Redesigning a minibinder for a Maf-like protein

The target is a Maf-like protein from Candidatus Kaiserbacteria.

Target sequence: MIADMKKAREKRTITICSSASFYKQVLEAKTFLEQTGFKVLIPLVARDMEKNKDFRVERYKTWFKKPDDYKRKKFLTKKHFEKVIRGDITLVLNYEKNGVPGYVGGAVLMEMAIALHHRKPIYLLNPIPKSVSYKEELLGMSPMILDGDLANIK

Starting binder sequence: NEDKVDRIIDAIVKLYDDIYGDDDDLKKAEKFLDLMMKLSKEVIKKADKLSDEEIFQKLKEIFLKYIQ

Modelled complex:
Amino acid sequence: MIADMKKAREKRTITICSSASFYKQVLEAKTFLEQTGFKVLIPLVARDMEKNKDFRVERYKTWFKKPDDYKRKKFLTKKHFEKVIRGDITLVLNYEKNGVPGYVGGAVLMEMAIALHHRKPIYLLNPIPKSVSYKEELLGMSPMILDGDLANIK
Amino acid sequence: NEDKVDRIIDAIVKLYDDIYGDDDDLKKAEKFLDLMMKLSKEVIKKADKLSDEEIFQKLKEIFLKYIQ
């Protein structure tokens, strides 16, 4: 089993999907996964937050301040879709947010749909949230649950 | 219409990845988007008559001439 996991992870790409609220954790996960032999793709904004040492989400979401500027939002959305498509595995970092354990936001839900359509395995770090309006959609995507442990990615 | 713009944005994403690969920087990506939206106005007008591959190749040609 360990030899099979090592062989399977060599040269494979994990694309990380996450609410921007968790981008610090995205960087930690990237470091761990790279050390275990994966290539890791993360959101552009997460990389920029690291470079600027500023994890305030509102700094990067200009479309809330300028509604006519949603072309930038569309571009960033599509860039991450392409990362999901290029990747071998889609990993969702679903921590607690706003009282919802295992929070999955709208952008991540769309990225999971892209992963499903392109037959990419979907891992959730934490269990599917119990009390969300889109629970049926999450269940229907058949994600594999890691129960908090990134080492469980096969 | 918005479908034409969506197809152009798709091509811009692909072109950025083709040119810059893993050198993925937010400011560079935003500047590239702004530049290519300006340079692609005529391609946008003709998008209905072009395949997605033709759009990509035209944008690639336009960008390569721009940086000469």

All structures and outcomes described here were computed by a model, and none was measured.

Round 1 made the swap Asp25→Asn in the loop between the binder's first two helices, and predicted binding was essentially unchanged. Asp25 had formed a salt bridge with target Lys51 while lying near the like-charged Asp48. Neutral asparagine only grazed Leu44 and Lys51, so losing an attraction and a repulsion together may have evened out. The starting design remained the parent sequence.

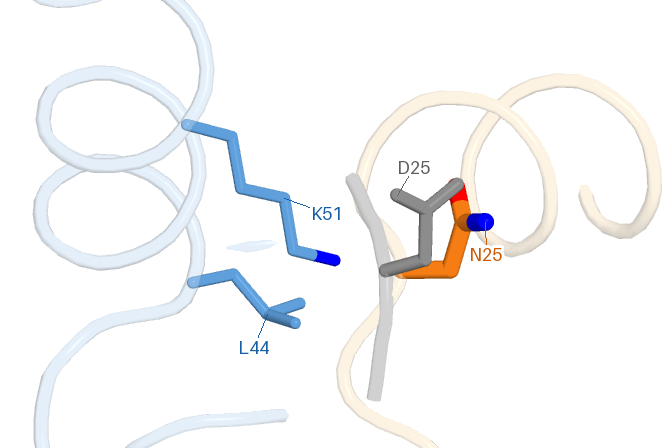
Asp25→Asn near target Leu44 and Lys51, with the old side chain in gray, the new one in orange and target residues in blue. In every panel, a dashed line is a polar contact in that particular model; a bond that most other predictions lack is treated as absent in the text.

Round 2 tried Tyr16→Ser in the binder's first helix, and predicted affinity rose sharply. Tyrosine had rested against target Lys79, whereas serine both touched it and formed a hydrogen bond with it. Binder Ile12 also reached target Phe75, and the binder's backbone gained hydrogen bonds to Arg47 and Asp48. Removing the bulky ring probably let the binder settle more snugly. This variant became the parent sequence.

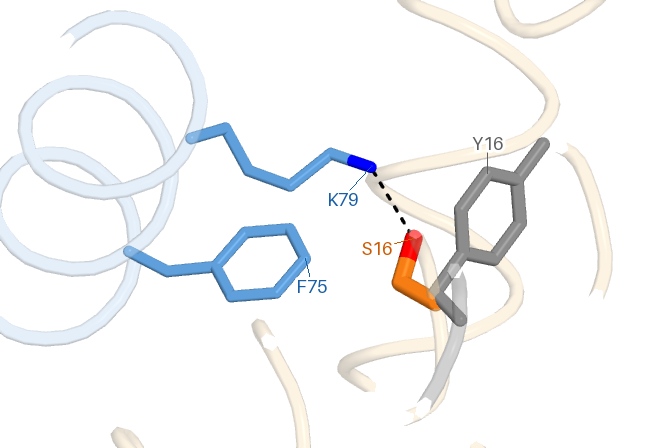
Tyr16→Ser with target Phe75 and Lys79.

Round 3 combined Val13→Asn, Ser16→Lys and Asp34→Leu, and the variant scored far below the parent sequence. The model could not place it reliably on the target. Asparagine made a hydrophobic contact with target Phe75 polar, lysine brought positive charge toward Lys79, and leucine could not keep the salt bridge to Arg72. Any of these may have hurt, and none was kept.

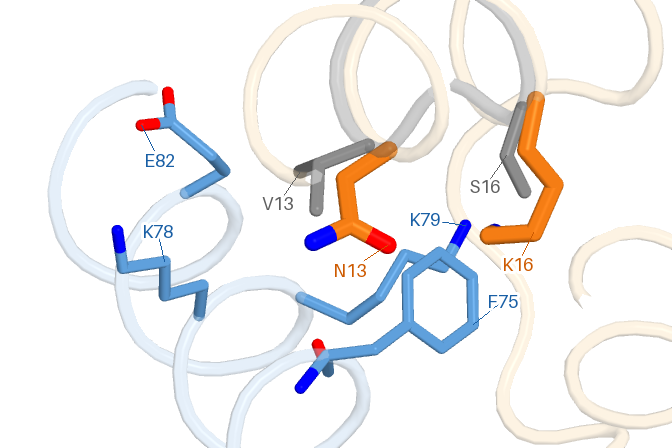
Val13→Asn and Ser16→Lys, laid onto the earlier design's pose, with target Phe75, Lys78, Lys79 and Glu82.

In round 4, Asp18→Glu and Leu33→Phe together outperformed the parent sequence in silico. Binder position 18 made no lasting contact with either side chain. In the second helix, Leu33 had lain against target Arg72 and Phe75, and phenylalanine extended that contact to Lys71. An aromatic ring suits a surface made of another ring and the carbon stems of basic residues, making Phe33 the likelier contributor, though it was not tested alone. Both swaps were carried forward.

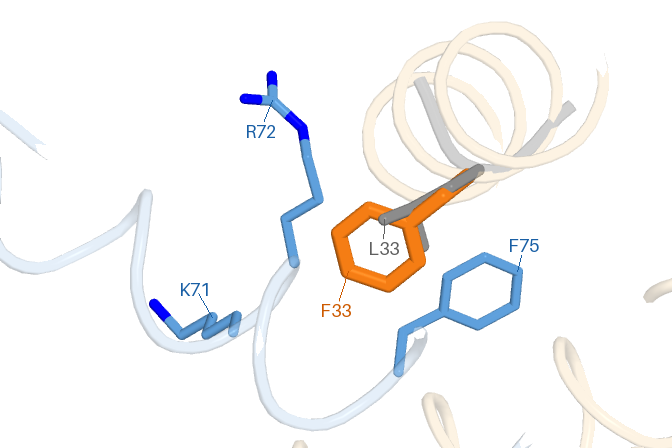
Leu33→Phe with target Lys71, Arg72 and Phe75.

Round 5 tested Val13→Ala by itself, and predicted binding was greatly reduced. Alanine touched the same target residues as valine, Phe75, Lys78 and Lys79, but binder Asp17 lost its salt bridge to Lys79 and Asp24 its backbone hydrogen bond to Arg47. With these neighbors, the smaller side chain may have shifted the helix unfavorably. Valine stayed.

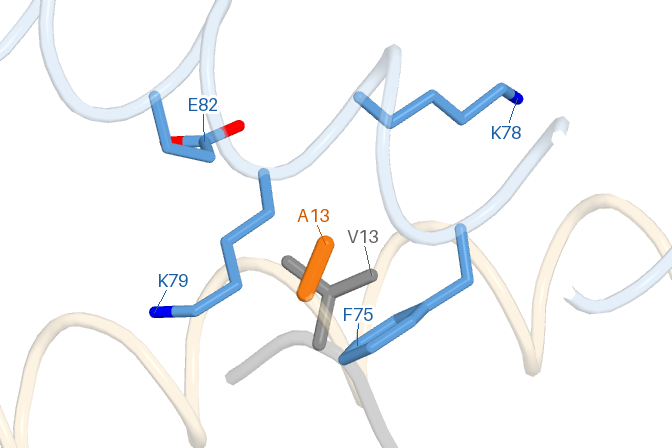
Val13→Ala with target Phe75, Lys78, Lys79 and Glu82.

Round 6 joined Val13→Ala with Lys27→Glu and Leu35→Lys, and the result was far inferior by the score. Ala13 touched only target Phe75 and Lys78, and the bridge from binder Asp17 to Lys79 again disappeared. Position 27 lost its backbone hydrogen bond to target Asp48 and merely brushed Lys51, while position 35 stayed out of contact. The alanine alone could account for the drop, so little can be inferred about the other swaps. The parent sequence was retained.

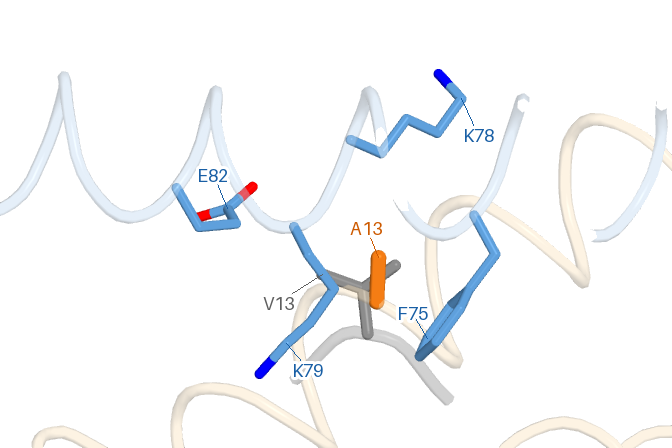
Val13→Ala beside target Phe75, Lys78, Lys79 and Glu82.

With Asp17→Glu, Asp22→Thr and Leu26→His in round 7, predicted affinity fell steeply. Glu17 kept the salt bridges to target Lys79 and Arg86 and added one to Lys83. In the binder's loop, Thr22 gave up bridges to Lys39 and Arg86 for a backbone hydrogen bond to Arg47. His26 kept leucine's contacts, but set a polar ring among the target's hydrophobic Leu44, Val45 and Leu76. The lost loop charge or that mismatch may have been responsible, and all three swaps were dropped.

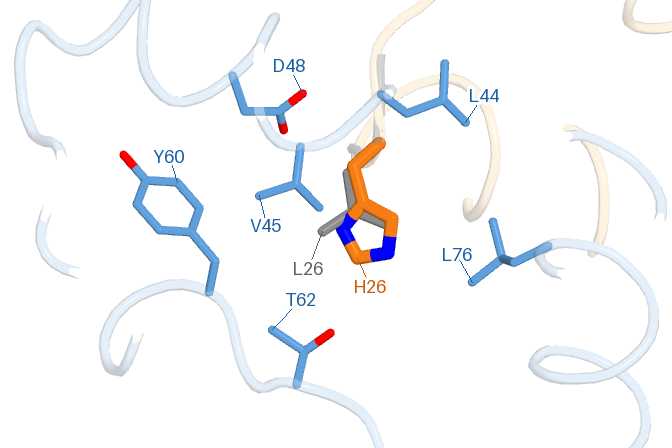
Leu26→His with target Leu44, Val45, Asp48, Tyr60, Thr62 and Leu76.

Round 8 introduced Phe33→Ser, which underperformed badly in silico. Serine still touched target Phe75 but could not reach Lys71 or Arg72, and binder Val5 and Ile9 also lost contact with Lys71. The ring appeared to fill a space that helped seat both helices, and it remained in the parent sequence.

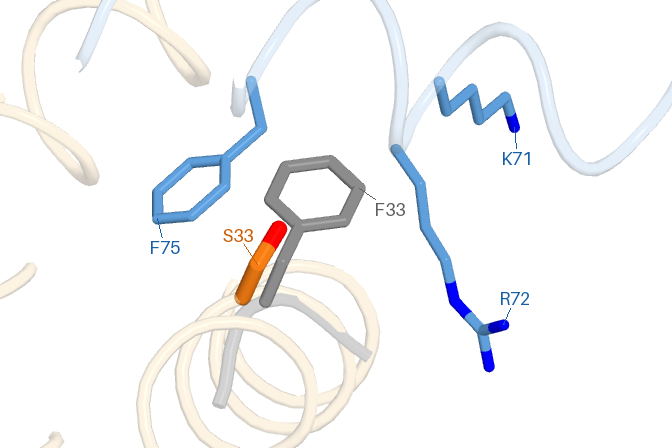
Phe33→Ser with target Lys71, Arg72 and Phe75.

Round 9 paired Asp10→Glu with Asp22→Asn and scored well below the parent sequence. Glu10 preserved the salt bridge to target Lys78, but its longer side chain came near the negative Glu82. Asn22 still lay against Leu41, with a hydrogen bond to Arg86 replacing the bridges to Lys39 and Arg86. Either conservative swap could have weakened the charge match, and both aspartates were retained.

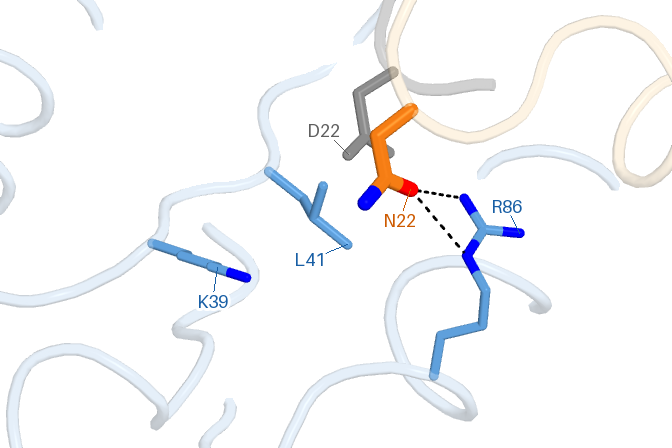
Asp22→Asn with target Lys39, Leu41 and Arg86.

Round 10 brought in Val5→Glu, Ser16→Arg and Ala29→Met, and predicted binding was severely reduced. No dependable binding arrangement emerged. In the parent sequence, Val5 had touched target Lys71, while the small Ser16 and Ala29 sat against Phe75. Larger residues may have crowded that site, and arginine, like the lysine in round 3, may have been repelled by Lys79. The variant was set aside.

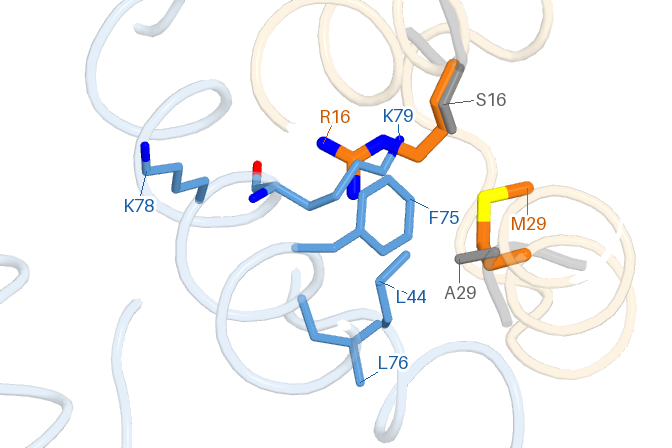
Ser16→Arg and Ala29→Met, laid onto the earlier design's pose, with target Leu44, Phe75, Leu76, Lys78 and Lys79.

Round 11 combined Val13→Ala, Asp17→Val and Glu30→Leu, and the variant was superior by the score. Ala13 kept valine's contacts. Val17 exchanged salt bridges to target Lys79 and Arg86 for a snug fit along Lys79, Glu82, Lys83 and Arg86, whose long stems can cradle a nonpolar group. Leu30 lost a hydrogen bond to Thr62, stayed against Arg72 and Leu76, and reached Phe64 in a target loop.

Alanine at position 13 had been costly alone, so its effect seemed to depend on context. Perhaps Val17 supplied nearby bulk and no longer needed the bridge that alanine had disturbed, or perhaps Leu30 outweighed the cost. All three swaps entered the parent sequence.

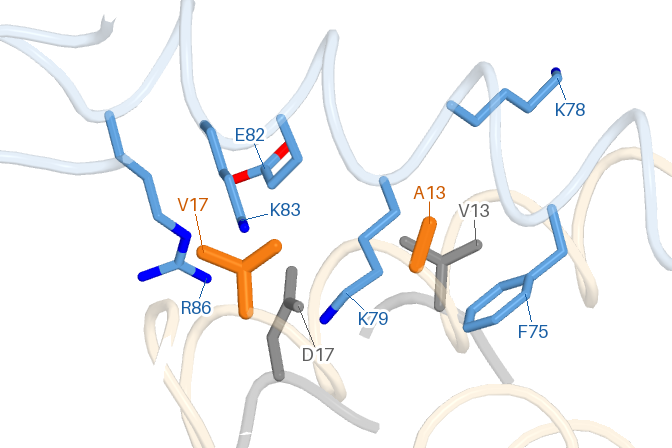
Val13→Ala and Asp17→Val with target Phe75, Lys78, Lys79, Glu82, Lys83 and Arg86.

After Phe33→Gln in round 12, predicted affinity fell a long way. Like serine before it, glutamine held on to target Phe75 alone, and binder Ile9 lost contact with Lys71 and Lys74. Since a longer polar residue also lost these contacts, the site probably needed a broad hydrophobic face. Phenylalanine was kept.

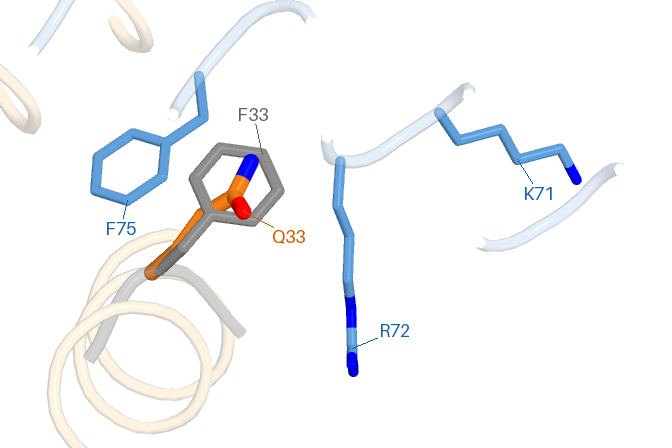
Phe33→Gln with target Lys71, Arg72 and Phe75.

Round 13 tried Asp10→Gly, Val17→Ala and Asp34→Gln, which together scored far below the parent sequence. Gly10 lost the salt bridge to target Lys78, Ala17 only skimmed the residues that had surrounded valine, and Gln34 lost the bridge to Arg72. Glycine also tends to destabilize helices. Each swap removed something plausibly useful, so none could be singled out, and none was adopted.

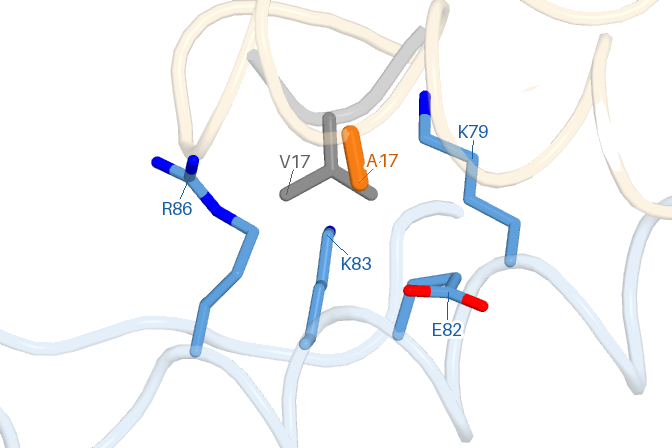
Val17→Ala with target Lys79, Glu82, Lys83 and Arg86.

Round 14 made the swaps Ala13→Val, Val17→Glu and Glu18→Lys, and the variant underperformed in silico. Val13 added contact with target Glu82, and Glu17 replaced valine's nonpolar fit with salt bridges to Lys79, Lys83 and Arg86. Glu18, which by now bridged to Arg86, gave way to a lysine with no stable partner. The new bridges apparently did not repay what was lost, and the parent sequence stood.

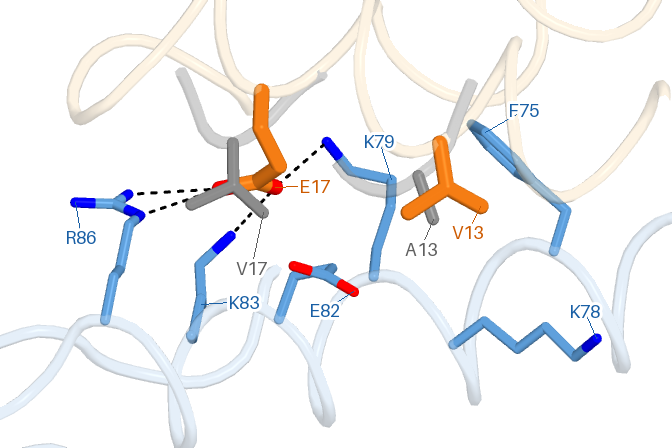
Val17→Glu and Ala13→Val with target Phe75, Lys78, Lys79, Glu82, Lys83 and Arg86.

In round 15, Ile9→Leu and Asp10→Pro left predicted binding much reduced. Ile9 had nestled against target Lys71, Lys74 and Phe75, whereas leucine touched Lys74 and Lys78 and left the aromatic ring. Pro10 still met Lys78 but could not form a salt bridge, and proline may also have distorted the binder's first helix. Both swaps were discarded.

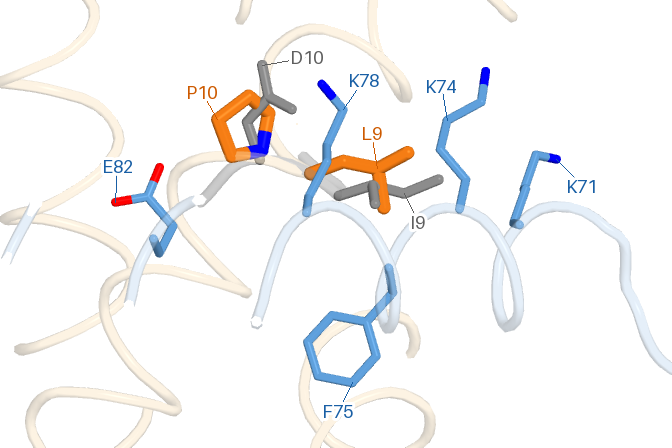
Ile9→Leu and Asp10→Pro with target Lys71, Lys74, Phe75, Lys78 and Glu82.

Round 16 tested Asp10→Gly with Leu26→Ile, and the pair proved markedly inferior by the score. The model found no convincing placement for this binder. Glycine again removed the charge facing target Lys78. Leu26 had fitted against Leu44, Thr62 and Leu76 while its backbone bonded to Asp48, and isoleucine's branch near the backbone may have disturbed that fit. Neither swap was kept.

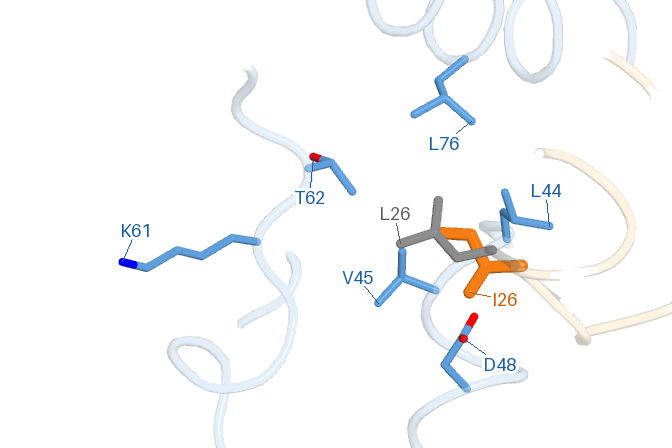
Leu26→Ile, laid onto the earlier design's pose, with target Leu44, Val45, Asp48, Lys61, Thr62 and Leu76.

The best design overall came from round 11 and carried Val13→Ala, Tyr16→Ser, Asp17→Val, Asp18→Glu, Glu30→Leu and Leu33→Phe. It scored far above the starting design, and its interface was predicted with confidence.

Final binder sequence: NEDKVDRIIDAIAKLSVEIYGDDDDLKKALKFFDLMMKLSKEVIKKADKLSDEEIFQKLKEIFLKYIQ

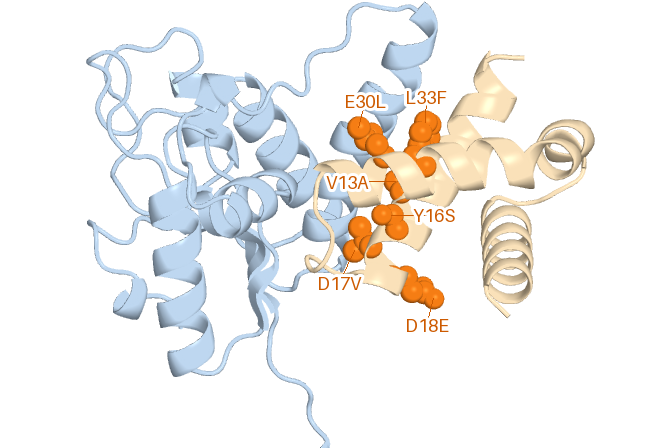
The final complex, with the target in pale blue, the binder in pale orange and the side chains that differ from the start as orange spheres.

For this target, the predictions favor a binder that covers Phe75 and the surrounding lysine and arginine stems with well-fitted side chains. Binder Ile9, Ile12, Ala13 and Phe33 provide that cover. The clearest single-swap evidence supports a large hydrophobic residue at position 33 and a small serine at position 16, hydrogen bonded to target Lys79. Evidence from combined swaps supports valine at 17 along the target's helix, leucine at 26 against Leu44 and Leu76, and leucine at 30 toward Phe64. Alanine at 13 was favored only in the company of Val17 and Leu30.

Around this core, the predictions favor acidic residues facing the target's positive charges: binder Asp10 with Lys78, Glu18 with Arg86, Asp22 with Lys30 and Arg47, and Asp34 with Arg72. They disfavor polar residues at position 33 and, less certainly, bulky or positive residues at 16, glycine or proline at 10, and removal of the charge at 22. Extra salt bridges did not by themselves raise predicted affinity, so the models favor keeping the hydrophobic fit intact and placing charges around it.